The surface this binder covers is a mostly greasy patch of the target: neighbouring strands lined with aromatic and aliphatic side chains, a short helix beside them, and a rim of charged and polar residues. The target is the outer-membrane lipoprotein LolB from Candidatus Kinetoplastibacterium, possibly one domain of it. LolB proteins accept lipoproteins from the carrier LolA and help insert them into the outer membrane. The binder is a nanobody, numbered sequentially along the chain shown. Every structure and every outcome here is a computed estimate, still to be tested by experiment.

Target sequence: MLSRLFYTVSLFALCLLSSSCVHKSLINDRAFERTGSFYIVEKENSKTLRAFQGNFFWNDYDEYYEMGLSNFFGKRELYLKVSSENALLRTADGFYLQSLDVDSLVSQFLGYKIPMNSLRLWLKGYFAFNDVPEKLSKDKFNKTNFFVVSEWEVTLSSYDVFGPRKIILQRKQENSSITIKLIVKN

Starting nanobody: QVQLQESGGGLVQAGGSLRLSCAASGTSGSFNIMGWYRQAPGKERELVASINYDGITNYADSVKGRFTISRDNAKNTVYLQMNSLKPEDTAVYYCAVLVFRTRGTSLFEAYWGQGTQVTVSS

The two are predicted to dock like this:
Amino acid sequence: MLSRLFYTVSLFALCLLSSSCVHKSLINDRAFERTGSFYIVEKENSKTLRAFQGNFFWNDYDEYYEMGLSNFFGKRELYLKVSSENALLRTADGFYLQSLDVDSLVSQFLGYKIPMNSLRLWLKGYFAFNDVPEKLSKDKFNKTNFFVVSEWEVTLSSYDVFGPRKIILQRKQENSSITIKLIVKN
Amino acid sequence: QVQLQESGGGLVQAGGSLRLSCAASGTSGSFNIMGWYRQAPGKERELVASINYDGITNYADSVKGRFTISRDNAKNTVYLQMNSLKPEDTAVYYCAVLVFRTRGTSLFEAYWGQGTQVTVSS
Repeated sequence: MLSRLFYTVSLFALCLLSSSCVHKSLINDRAFERTGSFYIVEKENSKTLRAFQGNFFWNDYDEYYEMGLSNFFGKRELYLKVSSENALLRTADGFYLQSLDVDSLVSQFLGYKIPMNSLRLWLKGYFAFNDVPEKLSKDKFNKTNFFVVSEWEVTLSSYDVFGPRKIILQRKQENSSITIKLIVKN
Repeated sequence: QVQLQESGGGLVQAGGSLRLSCAASGTSGSFNIMGWYRQAPGKERELVASINYDGITNYADSVKGRFTISRDNAKNTVYLQMNSLKPEDTAVYYCAVLVFRTRGTSLFEAYWGQGTQVTVSS
């Protein structure tokens, strides 16, 4: 009798302590968190200009979001923090850039724009468009799986309860292309 | 390996002008971003101005309209023209360059100058 009561209380306490499904409450842990791997390939005239891969994290706190890129040995290579009034980009060696908005910052850093604020929403499975995007489609589970926005072809798949776990952004211009792939692992 | 040679610092009266130069040399062919940072005693290092290979600039609010950054890609040299100097501009000014790596385990590599003192007397 006593061992059954202790056992049931222990199981209930362990369930409460491991309440990951409840822990994702929007009140206490407002961070939306994704971790995984990334892959970036930039090509010109069918030749690869830059190709690199590693691990990423993405944390969204509503008032701001942050992301980091690291190599497979755990070295942080890039950190980005974005709020409504400020964007900060920092590298491992103490180099940093700052701008009023992320589009200016990324354009200065890379020489091309990535729709970072849109990607923020797409990672959550939220797709709000000013105009209906070209070639919008959904999979057999009614999940958005492809669209074109501006110059980016966006492919989404492997959804979990929080959003897509595989995101591919591809931009092709004349004789160049950029492919960005995120694979969520958490 | 990249080496940076800064010049142009010194002592100047408030309202005066200085021009900083930073020449980058080494095995790297292109410097994606070049910039100037400053650190006053007891303060953290702050971005003053940056310029990318295509000439896109960014400035700290405290220097807009007074400072102008430019670069000469043929010489791998970045310049900072500092006009209407104020005592609060007094700091060690550091040149920095960022190189994007196409190989190896690092994606980005930054190189820093040793700093040049700028002192603005009131």

In the starting model, the binder's CDR3 covers the greasy centre. L98 rests against the target's T91, F95 and F109, F108 reaches E77, L78, T91 and F109, and L107 sits against F52 and E77. From CDR1, I33 touches F95, L97 and F109. CDR2 works the polar side near the target's Q108, while framework residues Y37, R45, E46 and L47 run along Y96. This design is the first incumbent. Each trial changes the incumbent of the moment, and a swap is carried forward only if predicted binding improves.

Trial 1 makes two swaps in CDR3, L98F and F108L. L98 contacts the target's T91, F95 and F109; F108 contacts E77, L78, T91 and F109. Together they bring a large predicted loss, and the incumbent stays. The model no longer places the binder with confidence, so there are no new contacts to interpret. The pair changes side-chain size at two neighbouring contact points, and the trial cannot say which change matters more.

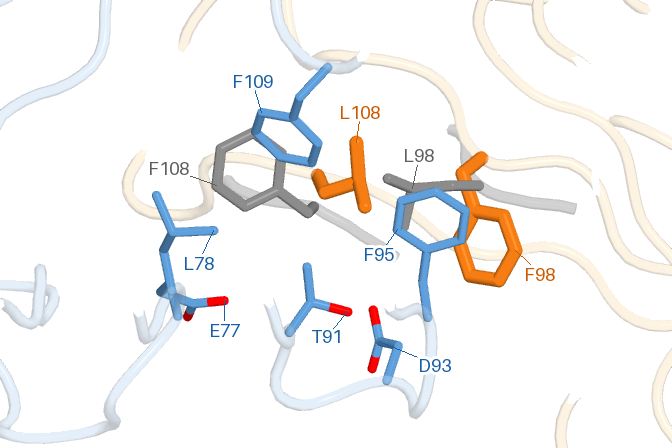
L98F and F108L near the target's E77, L78, T91, D93, F95 and F109, with old side chains in gray, new ones in orange and the target in blue. Dashes in these pictures mark polar contacts in a single prediction; the discussion ignores those that don't recur across predictions.

Trial 2 returns to L98 alone, with L98I. The leucine's partners are again T91, F95 and F109 on the target. Predicted binding is greatly reduced, and the swap is dropped. I98 keeps only F95. Elsewhere, I33 loses L97, A110 loses its packing against F95, and I56 loses its backbone hydrogen bond to Q108. Isoleucine is as greasy as leucine and the same size, so the likely problem is its different branching.

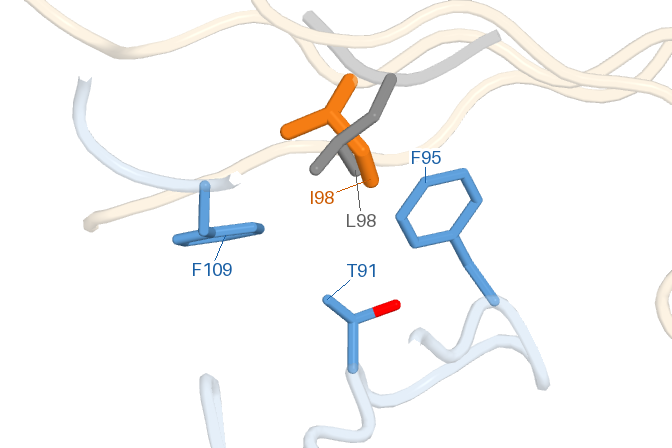
L98I beside the target's T91, F95 and F109.

Trial 3 pairs S50T in CDR2 with T102S in CDR3. S50 hydrogen-bonds to the target's Q108, whereas T102 only grazes L49, R50 and A51. Predicted binding is improved, and both swaps join the incumbent. T50 now rests against L97, S102 is as marginal as T102 was, and N58 gains contact with Q108. There are costs: I33 loses L97, N52 loses its packing against Q108, and I56 loses its backbone hydrogen bond there. Threonine's extra methyl group may suit L97, but the two swaps are not tested apart.

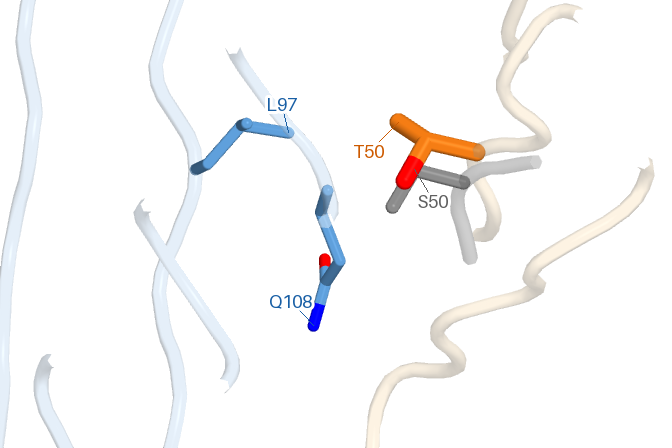
S50T, with the target's L97 and Q108.

Trial 4 turns to the far end of CDR2 with N58L. In the incumbent, N58 uses its side chain to hydrogen-bond to the backbone of the target's Q98, and it also touches Q108. The result is a predicted gain, and L58 is carried forward. The new leucine reaches L97, L105 and Q108. N52 regains Q108 and adds a side-chain hydrogen bond to the backbone of S107, and I33 also reaches Q108. L47 loses Y96, and W112 loses its hydrogen bond to the backbone of D93. The likely reason is that a greasy side chain suits L97 and L105 better than a polar one.

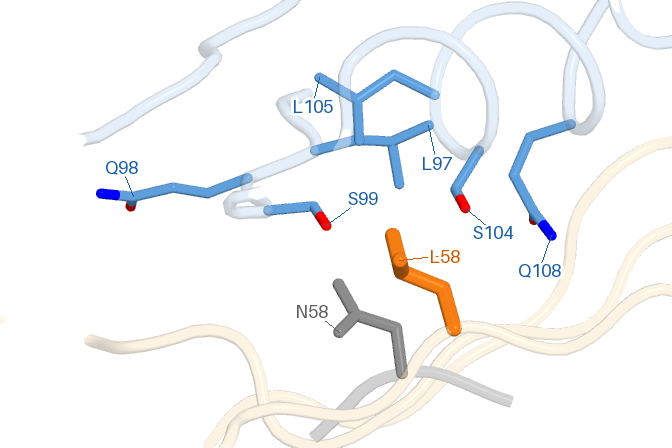
N58L among the target's L97, Q98, S99, S104, L105 and Q108.

Trial 5 tries a charge at the centre of CDR3: L98D. The leucine being replaced still contacts T91, F95 and F109. Predicted binding falls sharply, and the incumbent is kept. The model finds no placement it trusts, so no new contacts can be read. A negative charge facing two phenylalanines is a probable cause.

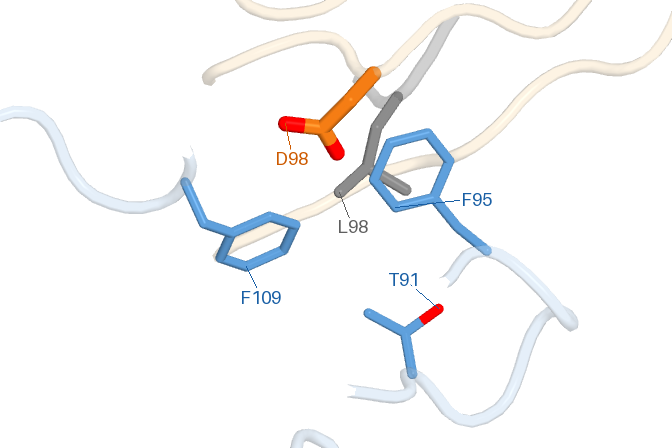
L98D facing the target's T91, F95 and F109.

Trial 6 moves to the polar rim with S106T, also in CDR3. S106 hydrogen-bonds to the target's K75. Predicted binding is unchanged, and the serine stays. T106 makes the same hydrogen bond to K75. Both residues carry a hydroxyl, which probably explains why the extra methyl group makes so little difference.

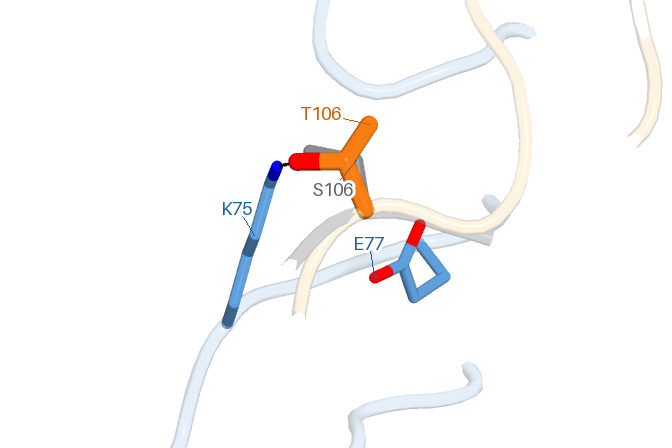
S106T at the target's K75 and E77.

Trial 7 trims the CDR1 contact with I33V. I33 now touches F95, Q108 and F109 on the target. The swap costs a great deal of predicted binding and goes no further. V33 keeps F95 but loses Q108 and F109, and I56 in CDR2 loses G111. Valine is one carbon smaller than isoleucine, so it may simply fill less of the space here.

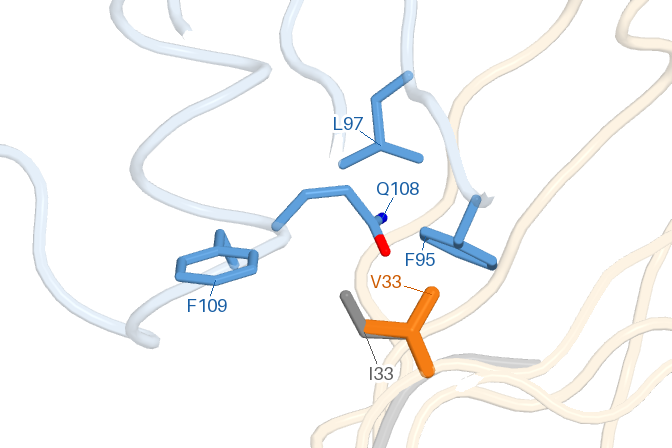
I33V and the target's F95, L97, Q108 and F109.

Trial 8 goes the other way in size at the same place, with I33W. The isoleucine's contacts are the same three: F95, Q108 and F109. This too is a large predicted loss, and I33 remains. No reliable pose emerges, so the contacts cannot explain the result. Tryptophan may be too bulky for a site where valine appears too small.

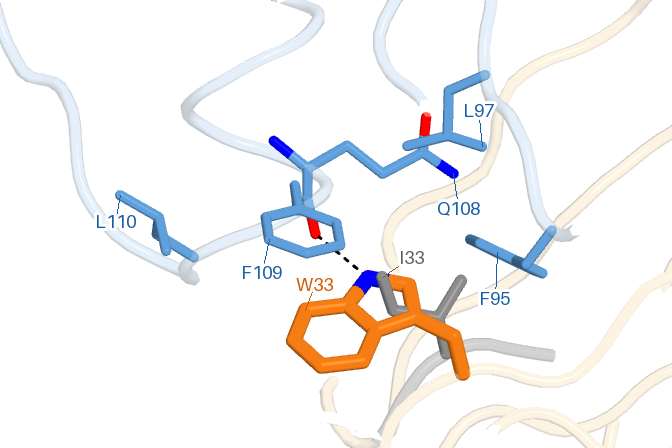
I33W by the target's F95, L97, Q108, F109 and L110.

Trial 9 is L98T, a smaller and more polar side chain in place of the leucine that meets T91, F95 and F109. Predicted binding is again much reduced, and the swap is not kept. T98 holds on to F95 alone. Nearby, F100 gains the target's F52 while F108 loses it. Threonine offers less greasy surface than leucine, which probably counts against it among these aromatic partners.

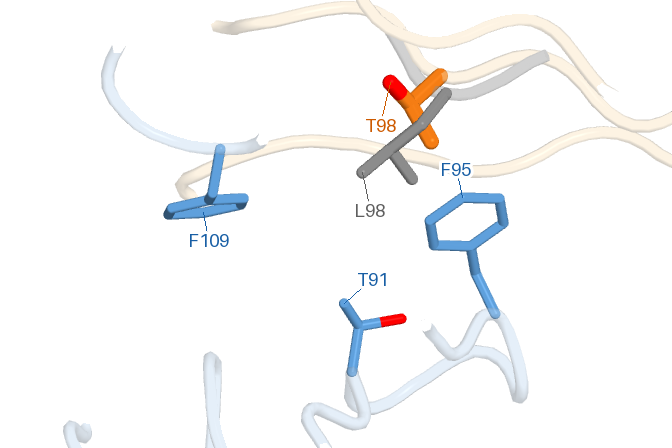
L98T with the target's T91, F95 and F109.

Trial 10 puts a long, positively charged side chain on the rim: S106K. S106 is the residue hydrogen-bonded to K75. Predicted binding does not move, and the serine is retained. K106 gives up K75 and forms a salt bridge with the target's D93, while F108 loses F52. The opposite charges of lysine and D93 account for the new contact; perhaps it only makes up for what is lost.

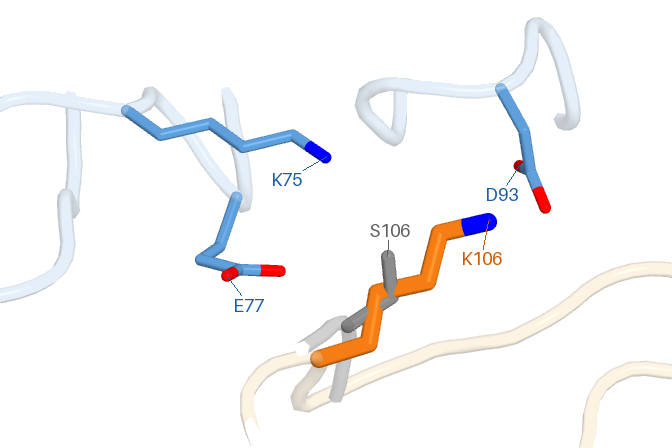
S106K near the target's K75, E77 and D93.

Trial 11 enlarges the neighbouring CDR3 residue with L107W. L107 rests against the target's F52 and E77, and its backbone hydrogen-bonds to E77. Predicted binding is improved, and W107 enters the incumbent. The tryptophan keeps those contacts, including the backbone hydrogen bond, and adds F38, Q53, L69, S70 and N71. A large aromatic side chain can cover more of this mixed surface, which is the likely source of the gain.

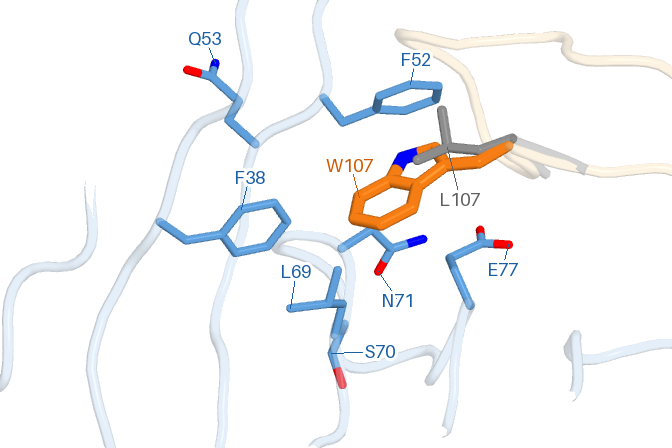
L107W across the target's F38, F52, Q53, L69, S70, N71 and E77.

Trial 12 shortens two leucines at once, L58V in CDR2 and L98V in CDR3. L58 touches L97, L105 and Q108; L98 touches T91, F95 and F109. Predicted binding is reduced, and both leucines stay. V58 keeps only Q108, and V98 only F95. I56 also loses G111, although L47 regains Y96 and T50 gains a backbone hydrogen bond to Q108. The smaller side chains probably give up greasy contact at both sites, but the trial does not divide the loss between them.

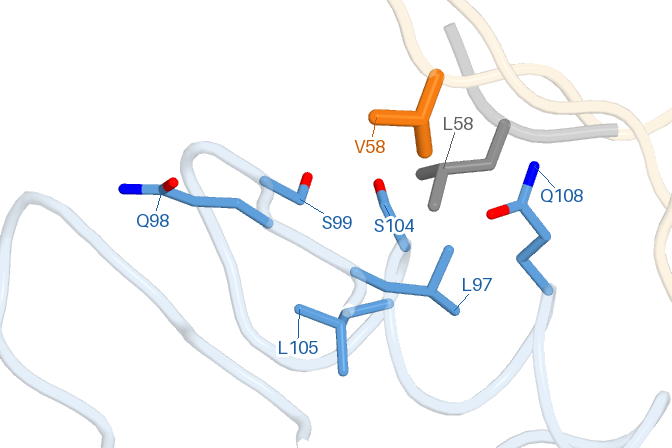
L58V beside the target's L97, Q98, S99, S104, L105 and Q108.

Trial 13 tests a polar side chain near the end of CDR3, with A110N. A110 rests against F95, and its backbone hydrogen-bonds to D93. Predicted binding is unchanged, and the alanine stays. N110 keeps both contacts, packs against D93 as well, and adds a side-chain hydrogen bond to the backbone of F95. W112 meanwhile loses F95, which may offset the addition.

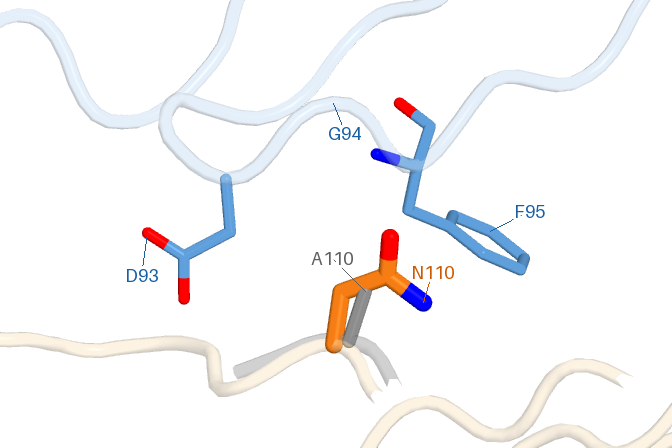
A110N at the target's D93, G94 and F95.

Trial 14 is T105W, next to the rim residue S106. T105 makes only marginal contact with N71, K75 and E77. The swap leaves predicted binding level, so it is not adopted. W105 packs against the target's F73, and its backbone hydrogen-bonds to N71. The contacts do not show why these additions bring no gain.

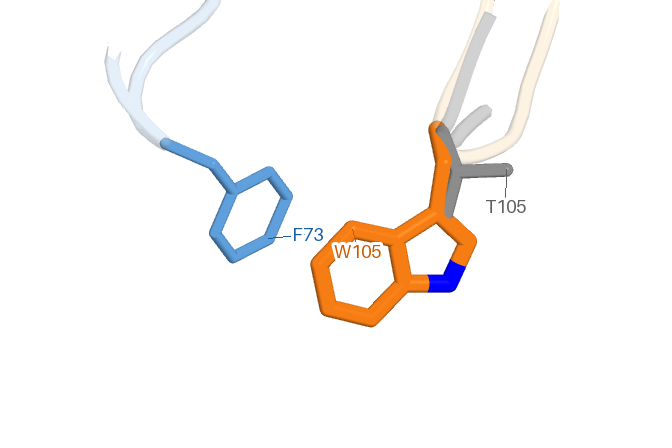
T105W and the target's F73.

Trial 15 changes I51 in CDR2 to methionine, I51M. The isoleucine lies at the edge of the interface, just brushing Q108. Predicted binding holds steady, and I51 is kept. M51 brushes Q108 in the same way. With so little contact before or after, a neutral result is unsurprising.

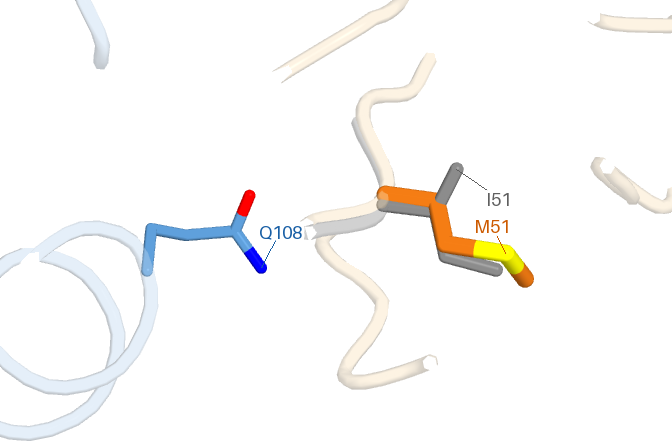
I51M near the target's Q108.

Trial 16 stays in CDR2 with I56S. I56 makes a backbone hydrogen bond to Q108 and rests against G111. Predicted binding is once more unchanged, and the isoleucine remains. S56 keeps the backbone bond, adds a side-chain hydrogen bond to Q108 and loses G111. L47 and T50 gain backbone hydrogen bonds to Y96 and Q108, but I33 loses Q108, and N52 loses both its packing there and its bond to S107. These gains and losses may roughly cancel.

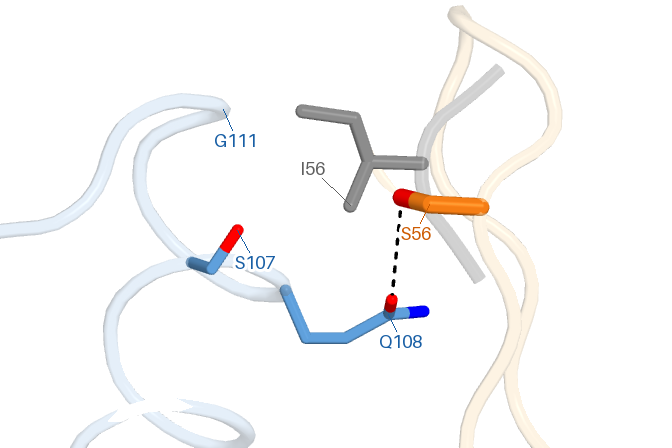
I56S with the target's S107, Q108 and G111.

The best design is therefore the incumbent set by L107W, which carries S50T, T102S, N58L and L107W. Its predicted binding is far better than that of the starting nanobody, and the model places it with confidence.

Final nanobody: QVQLQESGGGLVQAGGSLRLSCAASGTSGSFNIMGWYRQAPGKERELVATINYDGITLYADSVKGRFTISRDNAKNTVYLQMNSLKPEDTAVYYCAVLVFRSRGTSWFEAYWGQGTQVTVSS

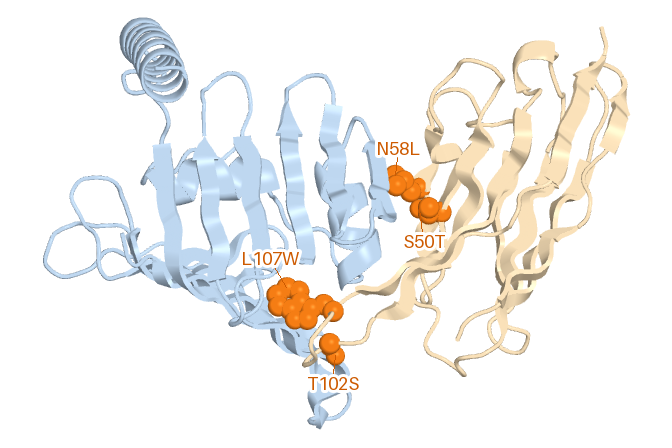
The whole final complex, with the target in pale blue, the binder in pale orange, and the side chains that differ from the start as orange spheres.

For this target, the predictions favor a greasy core with exact shapes. Binder position 98 wants leucine, against T91, F95 and F109: isoleucine, threonine and aspartate each lose heavily alone, while phenylalanine and valine appear only in losing pairs. Position 33 favors isoleucine, since both valine and tryptophan fare much worse. F108 also sits in this core, but its one swap came paired with L98F, so its own weight is unknown.

Around that core, position 107 favors a broad aromatic such as tryptophan, spreading from F38 to E77. Position 58 favors leucine over asparagine, against L97 and L105; valine there is tested only alongside L98V. Threonine at 50 is a reasonable choice beside L97 and Q108, though its benefit is not separated from that of T102S.

The rim is more forgiving. Position 106 accepts serine, threonine or lysine near K75 and D93, and the single swaps tried at 51, 56, 105 and 110 are neutral. What the predictions advise against is charge or polarity at 98, and any change of size at 33. They also suggest that an added contact at the edge, even a hydrogen bond or salt bridge, need not improve binding.